Client: The target is a NIPSNAP domain-containing protein from Bacteroidota: MYIVRDIFQLKFGMFKEAIAAMRKASKHNLLPSQQFTILSDFTGDAYRLVLESNYSSLAEFEHFLTHGMADPKWQEFYGEFKNYIVSSHREIMKRHDVS

The starting minibinder is: GPTEKEEKEVRKLLKALDSGKGPKKVAKKALKRRVFVLLENTDPYSEIGQILRRLVSFTSNYVLFHPGDFDFNFDFD

Structure prediction before any mutation:
Amino acid sequence: MYIVRDIFQLKFGMFKEAIAAMRKASKHNLLPSQQFTILSDFTGDAYRLVLESNYSSLAEFEHFLTHGMADPKWQEFYGEFKNYIVSSHREIMKRHDVS
Amino acid sequence: GPTEKEEKEVRKLLKALDSGKGPKKVAKKALKRRVFVLLENTDPYSEIGQILRRLVSFTSNYVLFHPGDFDFNFDFD
């Protein structure tokens, strides 16, 4: 089980636009079909939007990279979304079940 | 783990990545070589596993920031 965390640094003042774009993407099923969580900064460095997505395998994540992102609606969403961000950073974390 | 041929290809990709030449080509080749699958089947703390982690990290970040650089009907030929 892997968690992919995408940390987006937003342009100053663009939070509402960025979250609206994410809400639209969710309604059109453009985000991975896995469970995902959208977070923002509360403290710490300001203007961060974080997407955490769960994948059962790295092959499943590779499939999203090569096929999910090929959807024209996904490309339209991301073309809009990129206007609101300065930079992005992605971390792939492995989940260890300790319970 | 990866075969001897796969290790040779993976090490060549790392050298290309470290040289800074053609980051798009490196990401494309990494996907073609299925480095995500190779990493999942490799001890991530071995020498080759650490190389694969660097390639997977680079490729996943490159695609995130540059999705328009790829024809998403990946032609692996």

Where does it sit?

Consultant: It lies along the target's helices from Leu58 to Tyr78 and reaches strand residues including Ser88 and Arg90. All structures and outcomes here are computed predictions, not measurements.

Client: Binder Glu40 touches target Ser57 and Leu58, hydrogen-bonding to the Leu58 backbone. Is E40W favourable or unfavourable for binding?

Consultant: Strongly unfavourable, by prediction. Tryptophan reaches target Tyr2 but loses the hydrogen bond, which extra bulk apparently cannot replace.

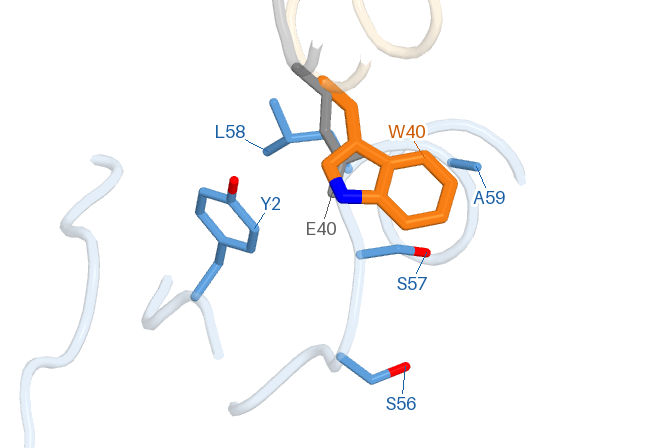
E40W near target Tyr2, Ser57 and Leu58, with the old side chain gray, the new orange and target residues blue. Only one of the repeated predictions is pictured each time, with dashes for its possible hydrogen bonds; a bond that most other predictions lack is treated as absent in the text.

Client: Binder Leu39 rests against target Leu58. Is binding preserved in L39I?

Consultant: No, predicted binding is reduced. Isoleucine only grazes Leu58, probably because it branches closer to the backbone, although binder Glu40 gains a hydrogen bond to target Tyr2.

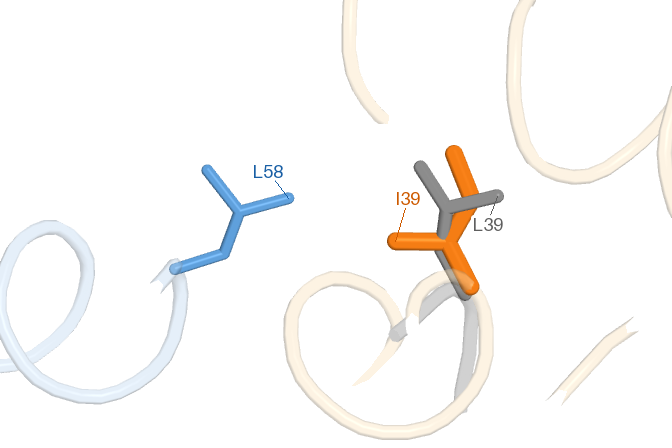
L39I beside target Leu58.

Client: Binder Leu31 touches target Thr66, Phe36 covers target Leu58, Phe61, Glu62 and Leu65, and Leu64 meets the target's strands. Would L31Y/F36L/L64F destabilise the complex?

Consultant: Yes, severe destabilisation is predicted. Tyr31 gains contacts, but Leu36 loses target Leu65, and Phe64 lacks the earlier backbone hydrogen bond to target Tyr78. No single mutation can be blamed.

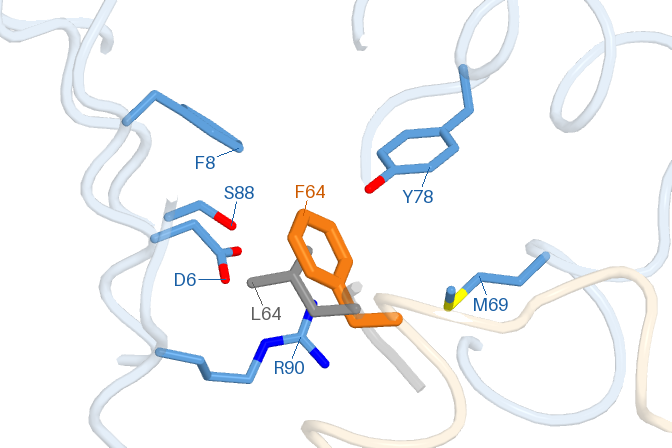
L64F among target Phe8, Tyr78 and Arg90.

Client: Binder Pro67 touches target Trp74 and Tyr78, while Lys24 and Gly68 have no lasting partner. Would K24E/P67V/G68L outcompete the starting design?

Consultant: Yes, it is predicted to, and it becomes the template for subsequent mutants. Val67 adds target Met69 and a backbone hydrogen bond to Gln75, Leu68 meets target Gln75 and Gly79, and Glu24 stays clear. The loop plausibly covers the helix better, though individual contributions are unresolved.

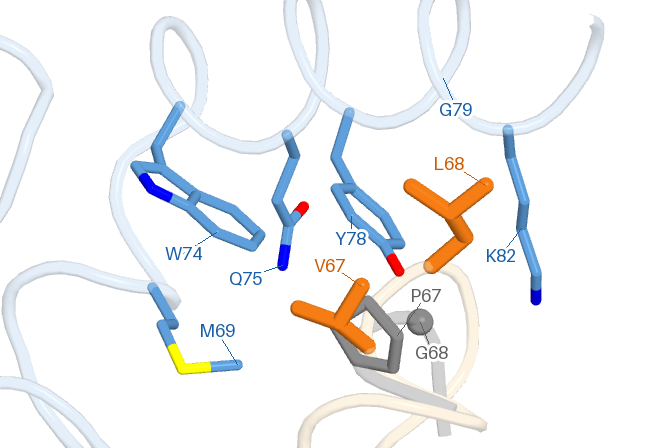
P67V/G68L against target Trp74, Gln75, Tyr78 and Gly79.

Client: Binder Arg34 forms a salt bridge with target Glu62, Asn61 hydrogen-bonds to the target's Arg90 backbone, and Phe72 now touches target Thr66 and Ala70. Would R34S/N61R/F72L strengthen the grip?

Consultant: No, the modelled grip is far weaker. The salt bridge, that hydrogen bond and the Thr66 contact all disappear, and any could matter.

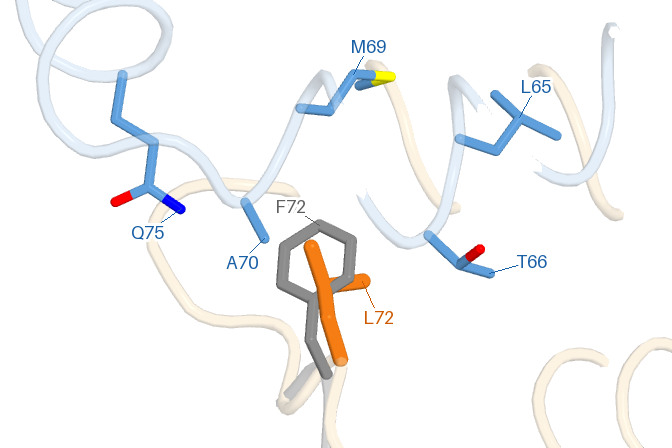
F72L near target Thr66 and Ala70.

Client: Is R34H alone, at that salt bridge, favourable or unfavourable?

Consultant: Neither; it is predicted to be neutral, so Arg34 stays. Histidine hydrogen-bonds to target Glu62, suggesting that a polar partner within reach suffices.

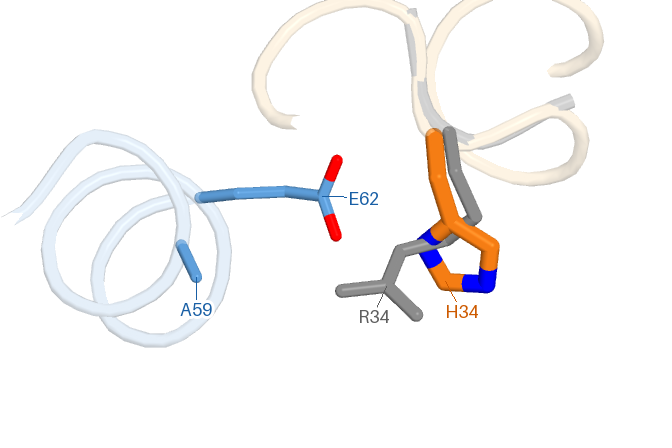
R34H beside target Ala59 and Glu62.

Client: Is binding preserved when F72Y alters the ring lying on target Thr66 and Ala70?

Consultant: No, computed binding falls. Tyrosine keeps both partners and adds target Met69, while binder Asn61 loses its packing against target Arg90. These contacts don't clearly explain the decline.

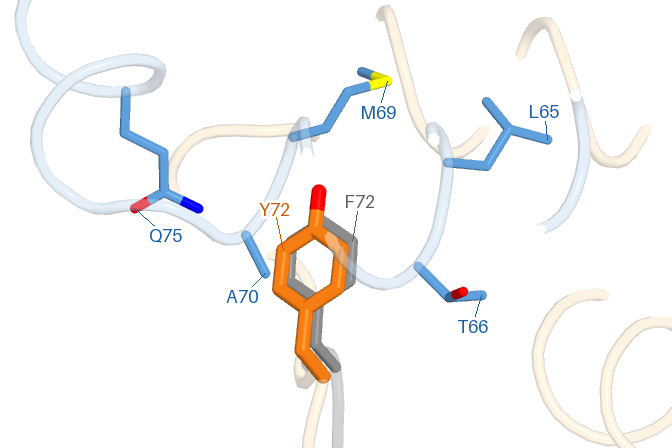
F72Y near target Thr66, Met69 and Ala70.

Client: Would F36Y/E40T/F72M destabilise the complex? It replaces both rings on the target's Leu58 to Ala70 stretch, plus Glu40, which now hydrogen-bonds to target Tyr2 and Leu58.

Consultant: Yes, a large loss is expected. Tyr36 keeps its partners, but Thr40 loses both bonds and Met72 only brushes target Gln75. These losses may add up.

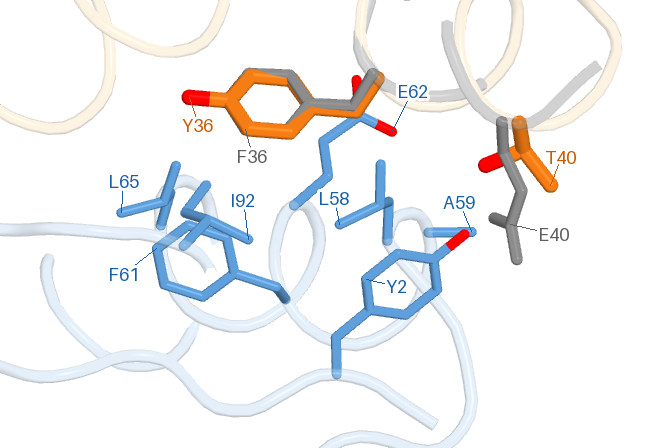
F36Y/E40T near target Tyr2, Leu58 and Phe61.

Client: Binder Leu31 touches target Thr66, which binder Phe74 skims. Would L31M/E40Y/F74L, also replacing the hydrogen-bonded Glu40, outcompete the template?

Consultant: No, it is predicted to lose. Met31 and Leu74 make only glancing contact, and Tyr40 packs without hydrogen bonds, a plausible part of the cost.

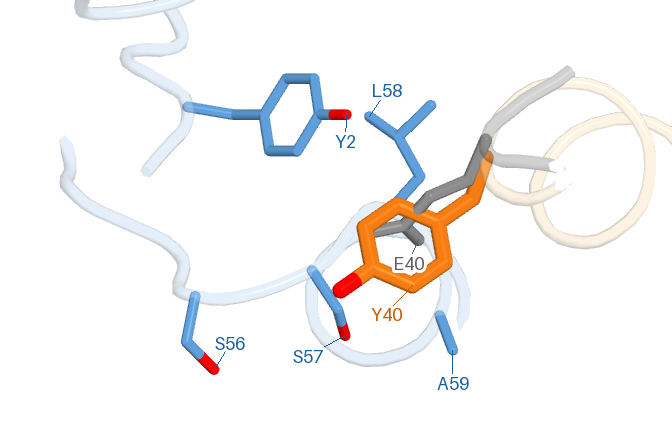
E40Y near target Tyr2, Ser57 and Leu58.

Client: Binder Val63 sits against target Leu65. Would V63T strengthen the grip?

Consultant: No, the predicted grip weakens. Threonine is similar in size but hardly engages Leu65, and its hydroxyl probably suits this greasy spot poorly.

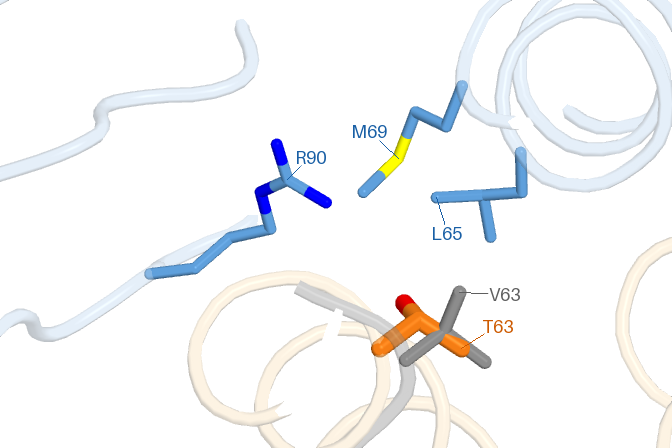
V63T among target Leu65, Met69 and Arg90.

Client: Binder Leu68 lies on target Gln75 and Gly79. Is L68Y favourable or unfavourable?

Consultant: Unfavourable, as modelled. Tyrosine hydrogen-bonds to the backbone of both, but binder Val67 loses its bond to Gln75, perhaps because the ring shifts the loop.

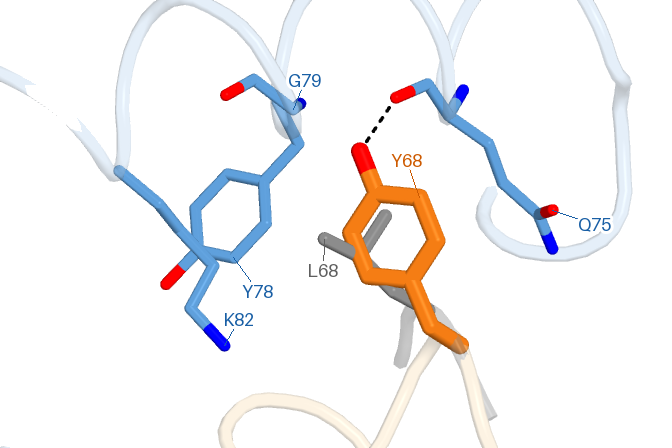
L68Y beside target Gln75 and Gly79.

Client: Binder Asn73 has no consistent target contact. Is binding preserved in N73D?

Consultant: Yes, essentially preserved in the prediction, and the template stands. Aspartate also stays off the target, which likely explains it.

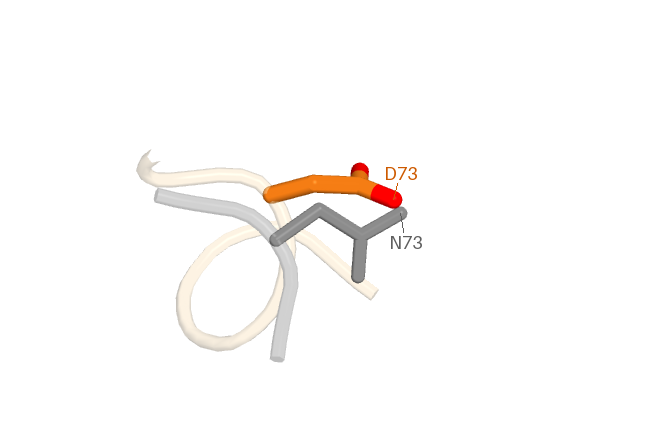
N73D, with no target residue close enough to draw.

Client: Binder Phe36 spans target Leu58, Phe61, Glu62 and Leu65. Would F36K destabilise the complex?

Consultant: Yes, the predicted loss is large. The mutant cannot be placed reliably, so its contacts are unknown. A charge is presumably unwelcome on this mostly hydrophobic patch.

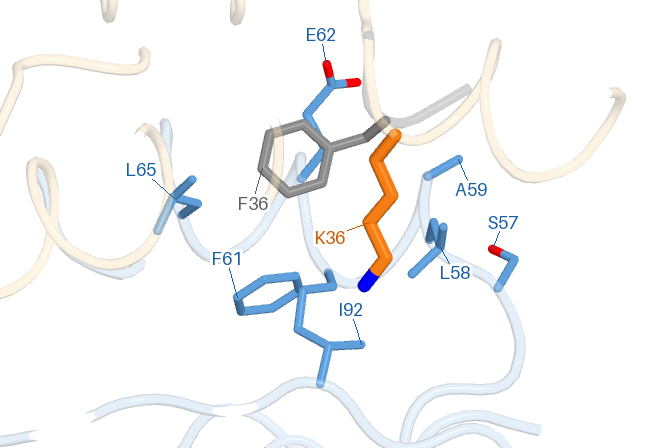
F36K laid onto the template's pose, near target Leu58, Phe61 and Leu65.

Client: Binder Glu40 bonds to target Tyr2 and Leu58, Val63 touches target Leu65, and Leu64 now contacts target Met69, Trp74, Tyr78 and Arg90. Would E40K/V63L/L64M outcompete the template?

Consultant: No, it is expected to lose badly. Lys40 disengages, Leu63 keeps its partner, and Met64 packs against target Ser88 and Arg90. Charge reversal may contribute, but isn't isolated.

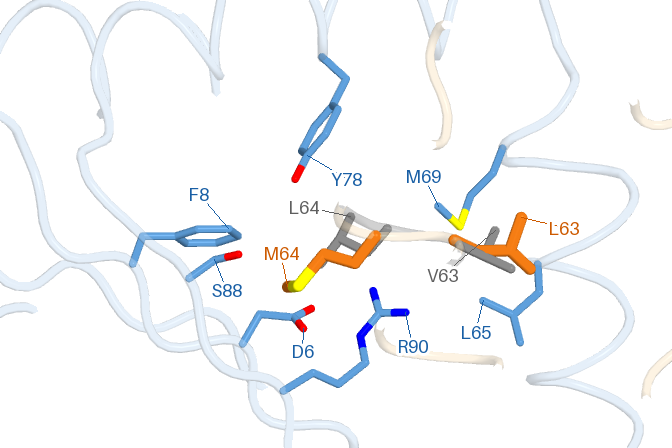
V63L/L64M among target Leu65, Tyr78, Ser88 and Arg90.

Client: Would E40D, shortening the acid bonded to target Tyr2 and Leu58, strengthen the grip?

Consultant: No, predicted binding stays roughly level, and Glu40 is kept. Aspartate gives up Tyr2 but hydrogen-bonds to the target backbone at Leu58 and Ala59. Either acid probably caps the exposed amide groups where that helix begins.

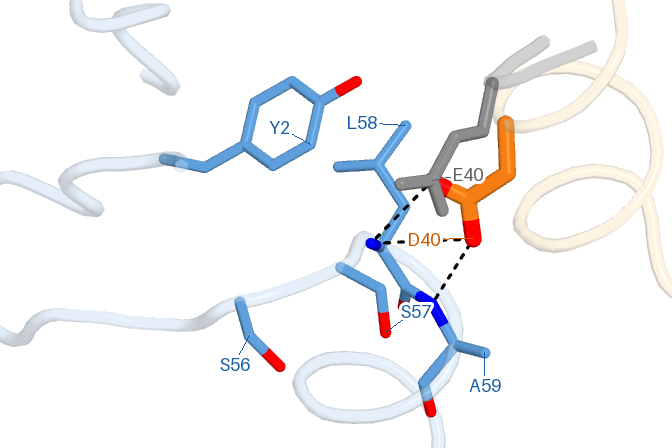
E40D near target Ser57, Leu58 and Ala59.

Client: Binder Phe36 covers the target's Leu58 to Leu65 patch, Asn61 bonds to target Arg90, and Val67 nestles by target Trp74 and Tyr78. Is F36I/N61H/V67L favourable or unfavourable?

Consultant: The prediction is unfavourable. Ile36 misses Leu65, His61 switches to target Ser88, and Leu67 keeps valine's contacts. Binder Leu39 also loses Leu58, so thinner packing on that patch may contribute.

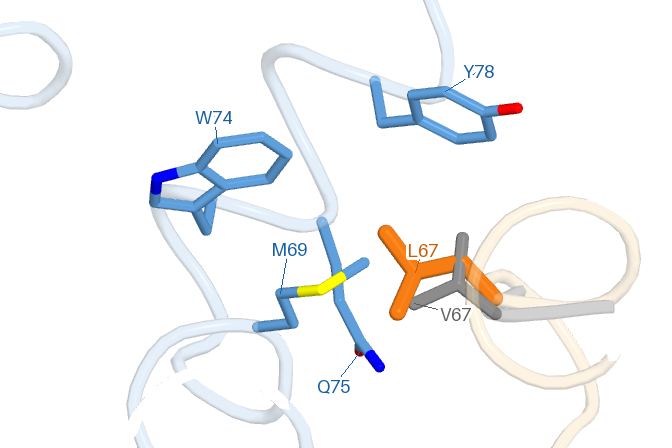
V67L among target Met69, Trp74, Gln75 and Tyr78.

Client: Binder Leu31 meets target Thr66, while Leu39 and Glu40 hold target Leu58. Is binding preserved in L31F/L39V/E40R?

Consultant: No, modelled binding drops sharply. Phe31 adds target Glu62 and Leu65, but Val39 scarcely reaches Leu58 and Arg40 finds no stable partner. The looser hold on the helix start plausibly outweighs the added packing.

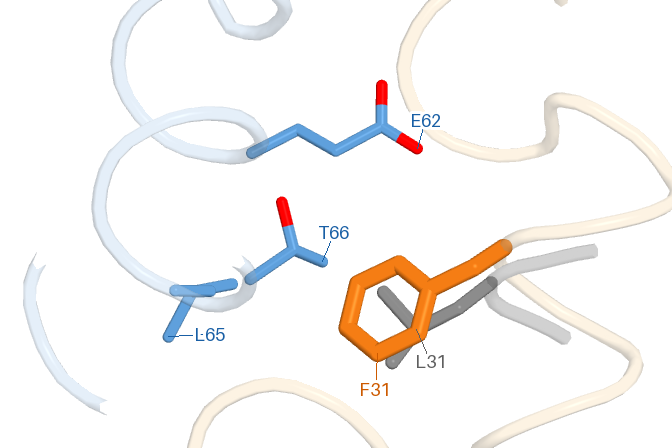
L31F beside target Glu62, Leu65 and Thr66.

Client: Binder Phe65 hydrogen-bonds through its backbone to target Lys82. Would F65D destabilise the complex?

Consultant: No, the complex is predicted to be stabilised, and this mutant becomes the template. Aspartate keeps that bond and adds one to target Ser88, a likely source of the gain, since a phenyl ring offers no comparable acceptor.

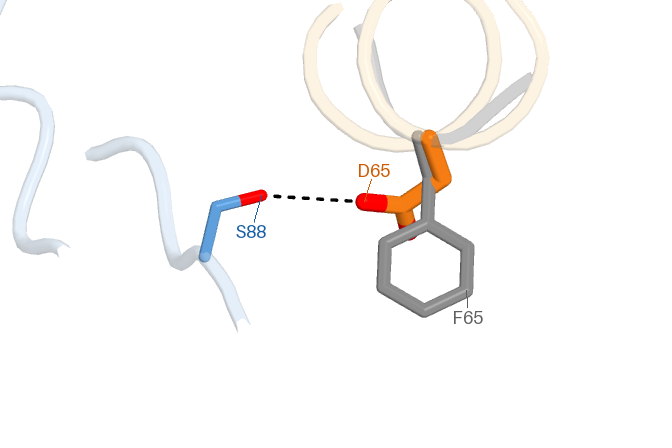
F65D beside target Ser88.

Client: Which design is best overall?

Consultant: K24E/F65D/P67V/G68L, which has a confidently modelled interface and is predicted to bind far better than the start: GPTEKEEKEVRKLLKALDSGKGPEKVAKKALKRRVFVLLENTDPYSEIGQILRRLVSFTSNYVLDHVLDFDFNFDFD

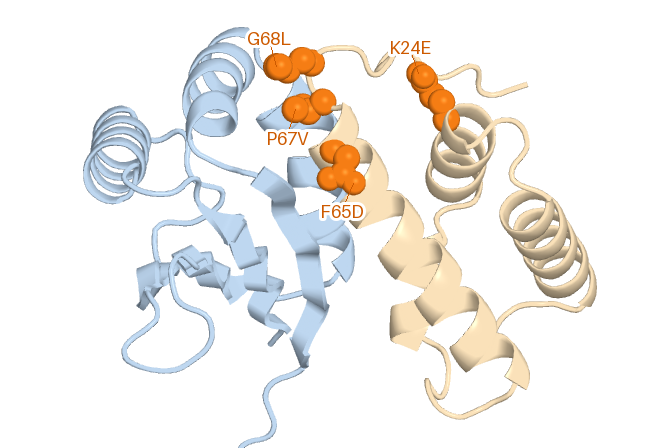
The final complex, with the target pale blue, the binder pale orange and side chains that differ from the start as orange spheres.

Client: What does this target want from a binder?

Consultant: The predictions favour hydrophobic cover along its helices: binder Phe36 and Leu39 around target Leu58, Val63 on target Leu65, and Leu31 and Phe72 on target Thr66. Binder Leu64, Val67 and Leu68 extend that cover over target Met69 to Gly79, though positions 31, 64 and 67 change only in combinations.

They also favour specific polar partners: glutamate or aspartate at binder position 40 for the helix start, arginine or histidine at 34 for target Glu62, and aspartate at 65 for target Ser88. Binder Asn61 adds a hydrogen bond to the target's Arg90 backbone.

On the binder, they argue against lysine at 36, losing the acid at 40, isoleucine at 39, threonine at 63, and tyrosine at 68 or 72. Extra contacts from a bigger side chain do not by themselves improve predicted binding.